# Shaping a minibinder against a bacterial GIY-YIG domain

The starting design is an 89-residue helical minibinder that meets its target, a bacterial GIY-YIG domain-containing protein, mainly through helices 2 and 3.

Target sequence: MGTRSYYVYILASRIGGTLYTGVTNDLMRRVAEHRAKISDSFTKRYGVTRLVYFEVFEQVEQAIHREKRLKK

Starting binder sequence: DVIQEIIDLLKEQGRPEMEFLFKSLVESVRDIKEFRKDYTKKELREDMRLLRQGLKNLFKQFKSQVSSKKAVKKMGKKMKKAMKELFSQ

Predicted starting complex, target first:
Amino acid sequence: MGTRSYYVYILASRIGGTLYTGVTNDLMRRVAEHRAKISDSFTKRYGVTRLVYFEVFEQVEQAIHREKRLKK
Amino acid sequence: DVIQEIIDLLKEQGRPEMEFLFKSLVESVRDIKEFRKDYTKKELREDMRLLRQGLKNLFKQFKSQVSSKKAVKKMGKKMKKAMKELFSQ
Repeated sequence: MGTRSYYVYILASRIGGTLYTGVTNDLMRRVAEHRAKISDSFTKRYGVTRLVYFEVFEQVEQAIHREKRLKK
Repeated sequence: DVIQEIIDLLKEQGRPEMEFLFKSLVESVRDIKEFRKDYTKKELREDMRLLRQGLKNLFKQFKSQVSSKKAVKKMGKKMKKAMKELFSQ
């Protein structure tokens, strides 16, 4: 039986050190979606698209609690 | 190339999501190294700290999902070597 997975992840911009923290049940798709938004030079330089961290949980509540702590 | 060896092992174990995530993290490390001068010392240290922990978390996930103790031991050795190479200098 497959185990559901929930991900807390952090994306970083290339310039400026901007971080985005999120939760998803499909990290591969979510990362692909963020990368697909890179269509101009501004988004490429300042867009928050580079995966720098993830953590896996079996329960969505755990991921949400972790997300809140990471956003502090 | 230990990075390719890890990729091959992830494919071998039927873990395409982990393969994608591993490649994504490695790409992030290499990109930061290539454009190092665009970062403050603080930003560089923080991003590298996150990336190091993210790769450790990937191995933790591999350990939890893969039943073969041989494969887990092999991945652990390869990941340790990869971490040294990726985060050197």

Both helices lie against the target strand that carries L51, V52, Y53 and F54. Helix 2 also reaches the target's helical residues L27, M28, V31 and R35, while the binder's connecting loop sits beside target R14.

All structures and outcomes here are computed, and none has been tested by experiment. Each candidate is compared with the baseline, the best design so far. Edits are always made in the binder, and target residues are marked as such.

## Along the two helices

What happens when L21F, D31E, E43R and L51I are made together? The set is predicted to diminish binding. F21 extends the leucine's contacts from target L27 and F54 to target Y7, M28 and L51. However, E31 keeps the salt bridge to target R50 without the one to R14, I51 loses a backbone hydrogen bond to target V52, and position 43 shifts from target G17 to G16. The polar losses may outweigh the added packing.

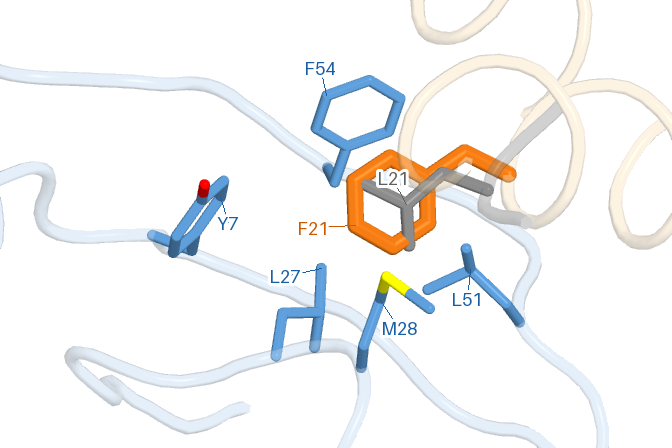
L21F with target Y7, L27, M28, L51 and F54, showing the old side chain in gray, the new one in orange and the target's residues in blue. Here and below, any dashes link polar atoms that lie close in one sampled model; the text counts only contacts that most of the models share.

How does E17M, in helix 2, fare? It is computed to be strongly unfavorable. E17 hydrogen-bonds to target Y7 and rests against target M28, whereas the methionine version cannot be placed with confidence. Methionine is a poor hydrogen-bond partner, so the tyrosine link may be an anchor.

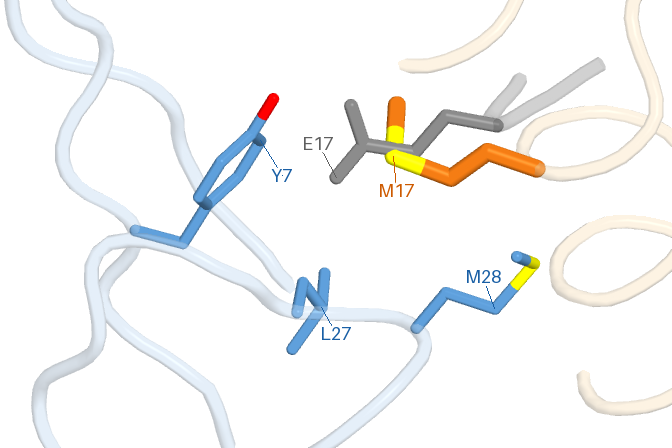
E17M beside target Y7, L27 and M28.

What about S24A, further along that helix? Predicted binding is essentially unchanged, and the baseline stays. Alanine gives up the serine's hydrogen bond to target R35 but still touches target L51, suggesting that the hydroxyl is dispensable.

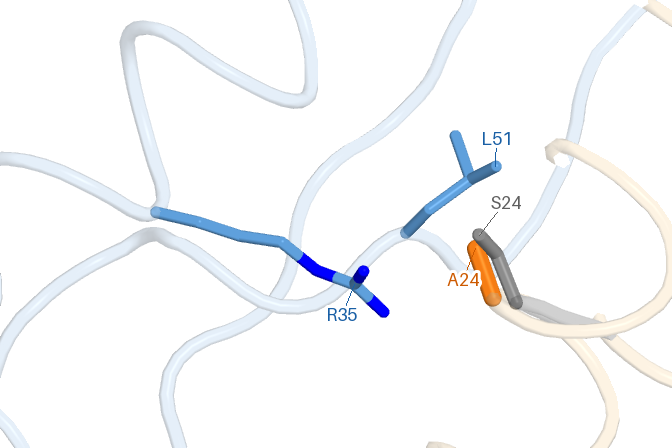
S24A with target R35 and L51.

What does N57L do in helix 3? It is predicted to diminish binding sharply. The asparagine hydrogen-bonds to target Y53 and the backbone of target F54. Leucine is similar in size but can form neither bond, which may be why no reliable pose emerges.

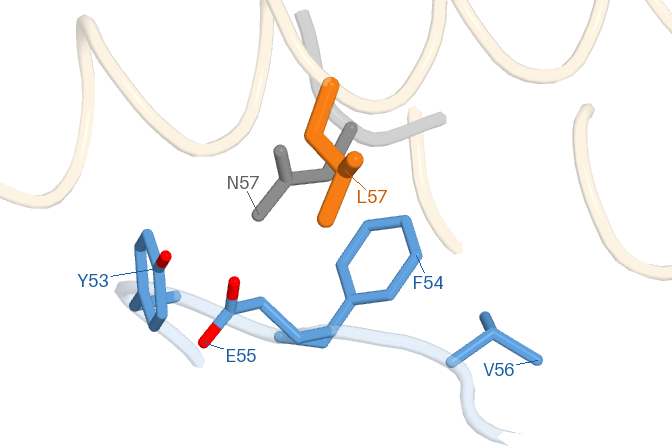
N57L near target Y53, F54, E55 and V56.

## The rim and the helix faces

What follows from combining P16E, S24A, R30E and F35H? This candidate is predicted to boost binding and becomes the baseline. In the loop, H35 lies against target R14, which phenylalanine only grazed. A24 again trades away its bond to target R35, neither new glutamate makes a lasting contact, and E17 loses touch with target M28. Since S24A alone is neutral, the gain probably involves the other edits, perhaps through the histidine contact or a more negative surface facing the target's arginines.

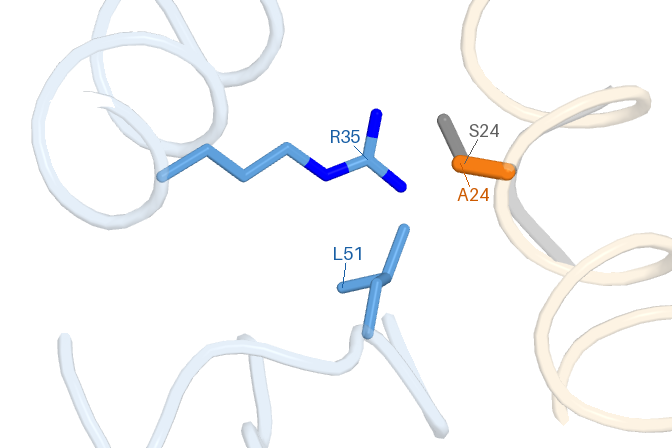
S24A alongside target R35 and L51.

How do R15Y, F20M, D31M and Q53H work together? They are computed to be highly unfavorable, leaving no dependable pose. In the baseline, R15 has no steady partner, F20 covers target M28 and V31, and Q53 leans on target Y53. D31 forms salt bridges with target R14 and R50, so removing its charge is a plausible cause, though not an isolated one.

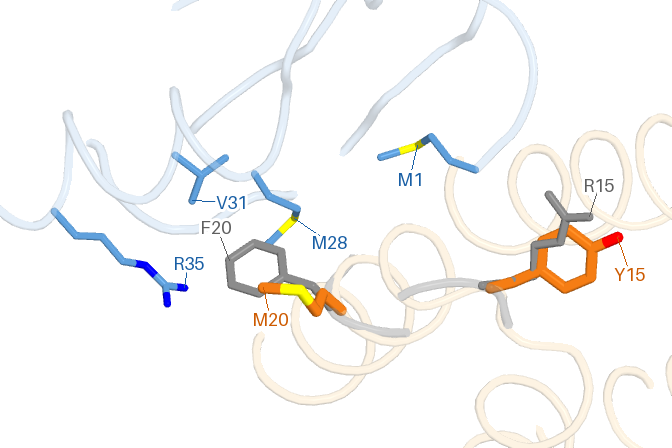
F20M and R15Y with target M1, M28, V31 and R35.

And E17A, L21F, N57R and L58M? A large loss of binding is predicted, with the binder's placement uncertain. The edits replace the hydrogen-bonding residues that meet target Y7 and Y53, along with both leucines flanking target F54. The result fits the earlier single edits at 17 and 57.

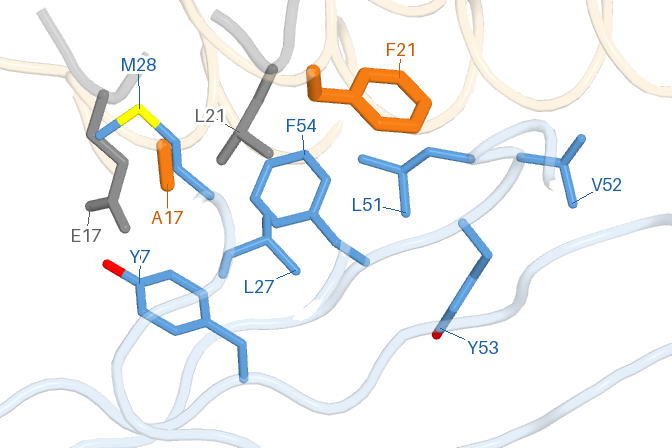
L21F and E17A with target Y7, L27, M28 and L51 through F54.

What comes of L21K, D31E, L51M and L58V? The combination is computed to be very unfavorable and yields no trustworthy pose. Lysine brings charge to the nonpolar site at target L27 and F54, and valine shortens another side chain facing that F54. The partners of target R14, R50 and V52 change too, so the cause cannot be singled out.

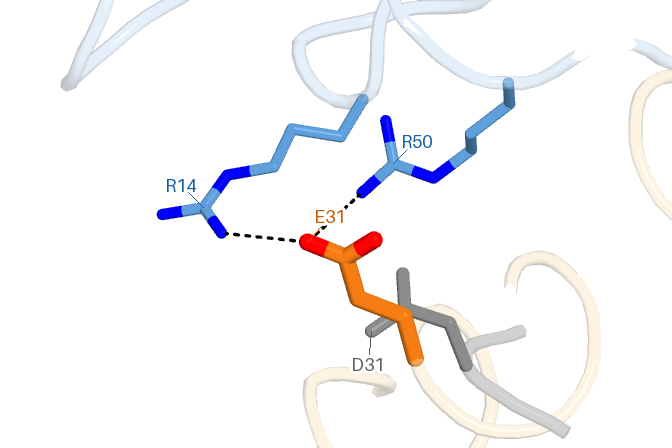
D31E beside target R14 and R50.

## The target's arginines and loop

What is the effect of E27T in helix 2? Predicted binding is greatly diminished. E27 forms a salt bridge with target R35, while the shorter, neutral threonine finds no regular partner. Pairing this arginine with an acid seems to matter much more than the serine bond at 24 did.

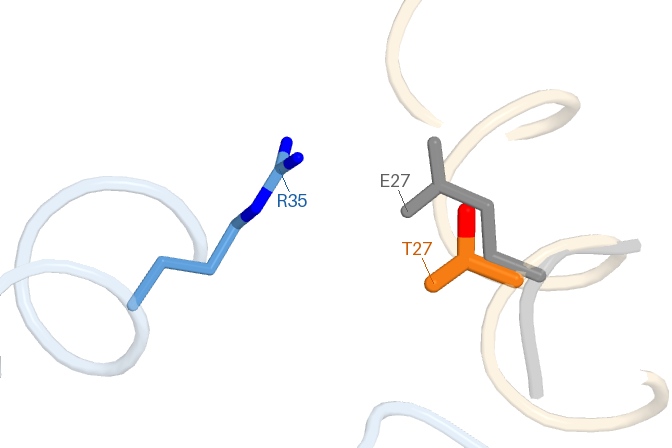
E27T and target R35.

How does E43Q play out in helix 3? It is computed to be favorable and joins the baseline. Glutamate simply rests against target G17. Glutamine keeps that contact and adds hydrogen bonds to the backbone of target S13 and R14, probably because its amide can donate to backbone carbonyls as a carboxylate cannot.

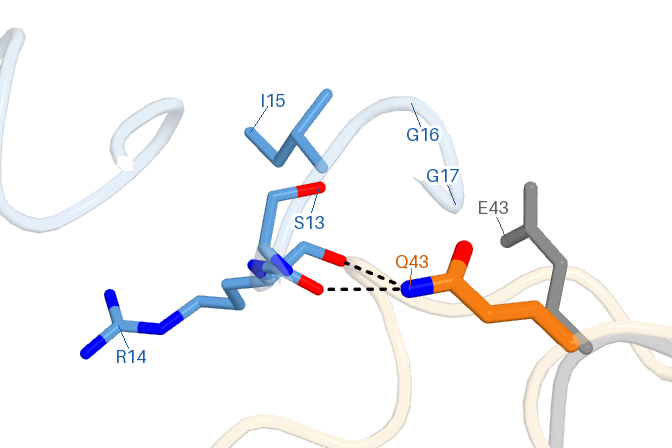
E43Q at the target loop from S13 to G17.

What if D38E, Q43R, L51Q and L58I are applied together? They are predicted to diminish binding. E38 only brushes target R14 and I15, where aspartate sat closely. R43 swaps the bonds to target S13 and R14 for one to the backbone of G17 and touches target L19, but brings positive charge near target R50. Q51 and I58 preserve their predecessors' contacts. Elsewhere, S28 and Y39 gain hydrogen bonds, while N57 loses its bond to target Y53 and L50 leaves target V52. Charge repulsion and a looser fit may both contribute.

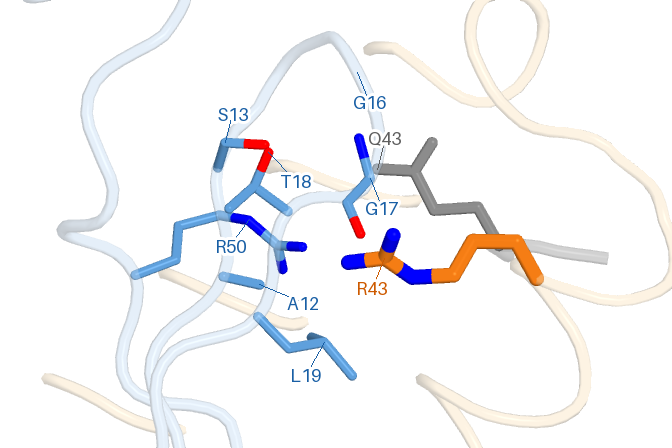
Q43R with target A12, S13, G16, G17, T18, L19 and R50.

## The hydrophobic center and its edges

What does L25F bring to helix 2? It is computed to be severely unfavorable. The ring keeps the leucine's contacts with target L51, V52 and F54 and adds target Y53, but N57 loses its hydrogen bond to that tyrosine. The extra bulk may disturb the fit along the strand.

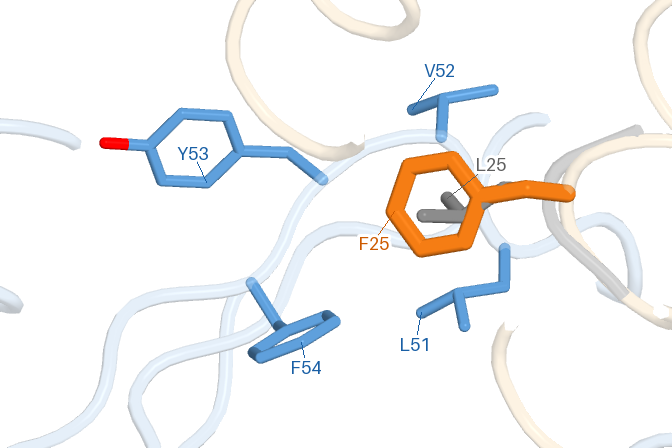
L25F against target L51, V52, Y53 and F54.

How does a candidate with E17D, L21F, D31Y and Q65M behave? Binding is predicted to diminish steeply. The binder shifts: F21 leaves target L27 for the stretch from L51 to F54, and A24 and L25 lose target L51. D17 still bonds to target Y7 and M65 reaches target V56, but Y31 forfeits the salt bridges to target R14 and R50. The new contacts apparently cannot make up for the lost ones.

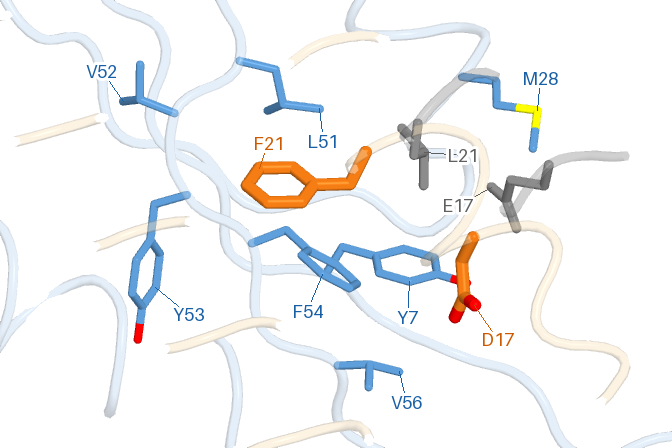
L21F and E17D with target Y7, M28, L51 through F54, and V56.

What happens with G54F in helix 3? The edit is computed to be unfavorable. Glycine makes only faint contact with target Y53 and F54, whereas the ring spreads from target L51 to F54. Binder L25 meanwhile loses target L51 and V52, so the ring seems to displace existing packing.

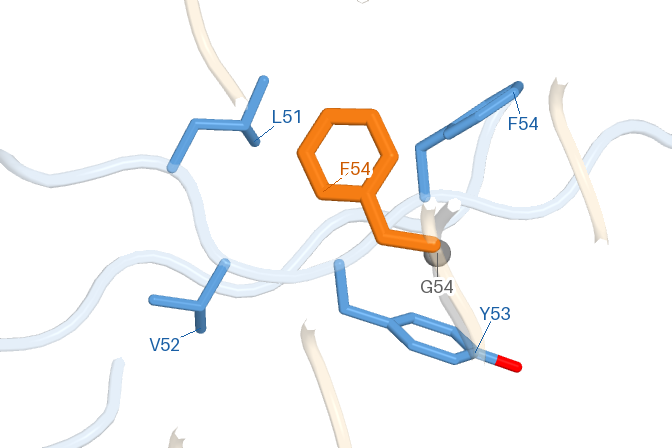
G54F in the binder, facing target L51, V52, Y53 and F54.

What about F20Q in helix 2? It is predicted to diminish binding. Glutamine retains target M28 but loses target V31, even as L21 picks up a contact with that methionine. This nonpolar patch likely suits a broad aromatic side chain better.

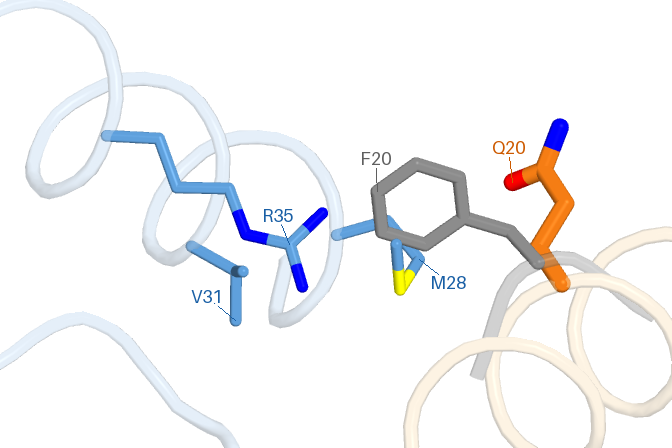
F20Q near target M28, V31 and R35.

And L21M, next door? The computed effect is unfavorable. Methionine keeps target L27 and F54 and adds target M28, so the contacts do not explain the decline.

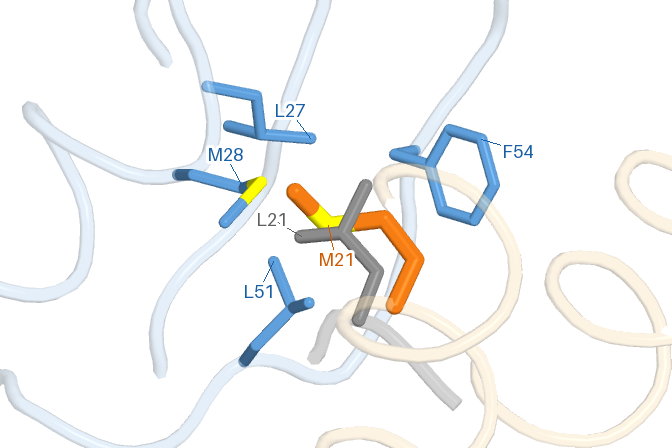
L21M among target L27, M28, L51 and F54.

What results from pairing V29I with Q61W? The pair is predicted to boost binding and is carried forward. Position 29 has no persistent target contact with either side chain. In helix 3, Q61 touches only target V56, while W61 also lies against target Y7 and F54. The tryptophan is the likelier source of the gain, although neither edit is tried alone.

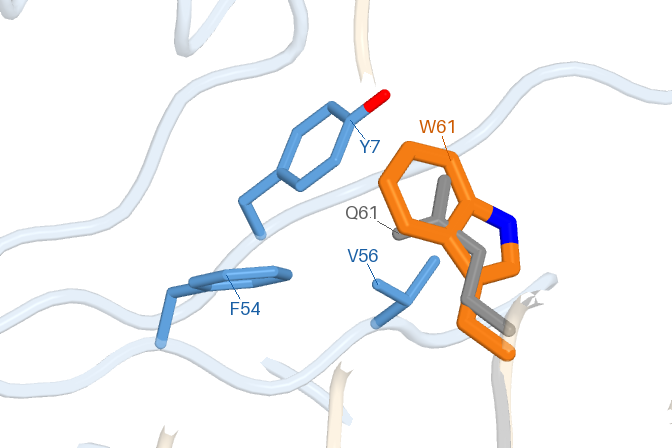
Q61W with target Y7, F54 and V56.

## What this target wants from a binder

The best design carries P16E, S24A, V29I, R30E, F35H, E43Q and Q61W. Its modelled interface is confident, and it is predicted to bind far better than the starting design.

Final binder sequence: DVIQEIIDLLKEQGREEMEFLFKALVESIEDIKEHRKDYTKKQLREDMRLLRQGLKNLFKWFKSQVSSKKAVKKMGKKMKKAMKELFSQ

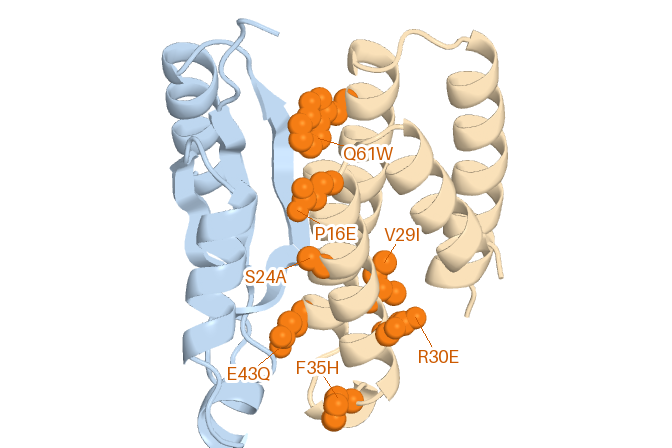
The final complex, with the target in pale blue, the binder in pale orange and the side chains that differ from the start as orange spheres.

The predictions favor a hydrophobic center of F20, L21 and L25, with little room at binder position 54. Aromatic bulk appears better placed at 61, over target Y7, F54 and V56. Position 24 accepts serine or alanine.

Around that center, they favor specific polar partners: E17 for target Y7, N57 for target Y53 and the F54 backbone, E27 for target R35, and Q43 for the target loop's backbone. D31, bridging target R14 and R50, also looks worth keeping, although it is only changed alongside other edits.

The predictions argue against nonpolar replacements at 17 or 57, removing the charge at 27, a polar residue at 20, large rings at 25 or 54, and probably arginine at 43. A side chain that touches more of this target does not necessarily improve predicted binding, especially when it disrupts its neighbors' contacts.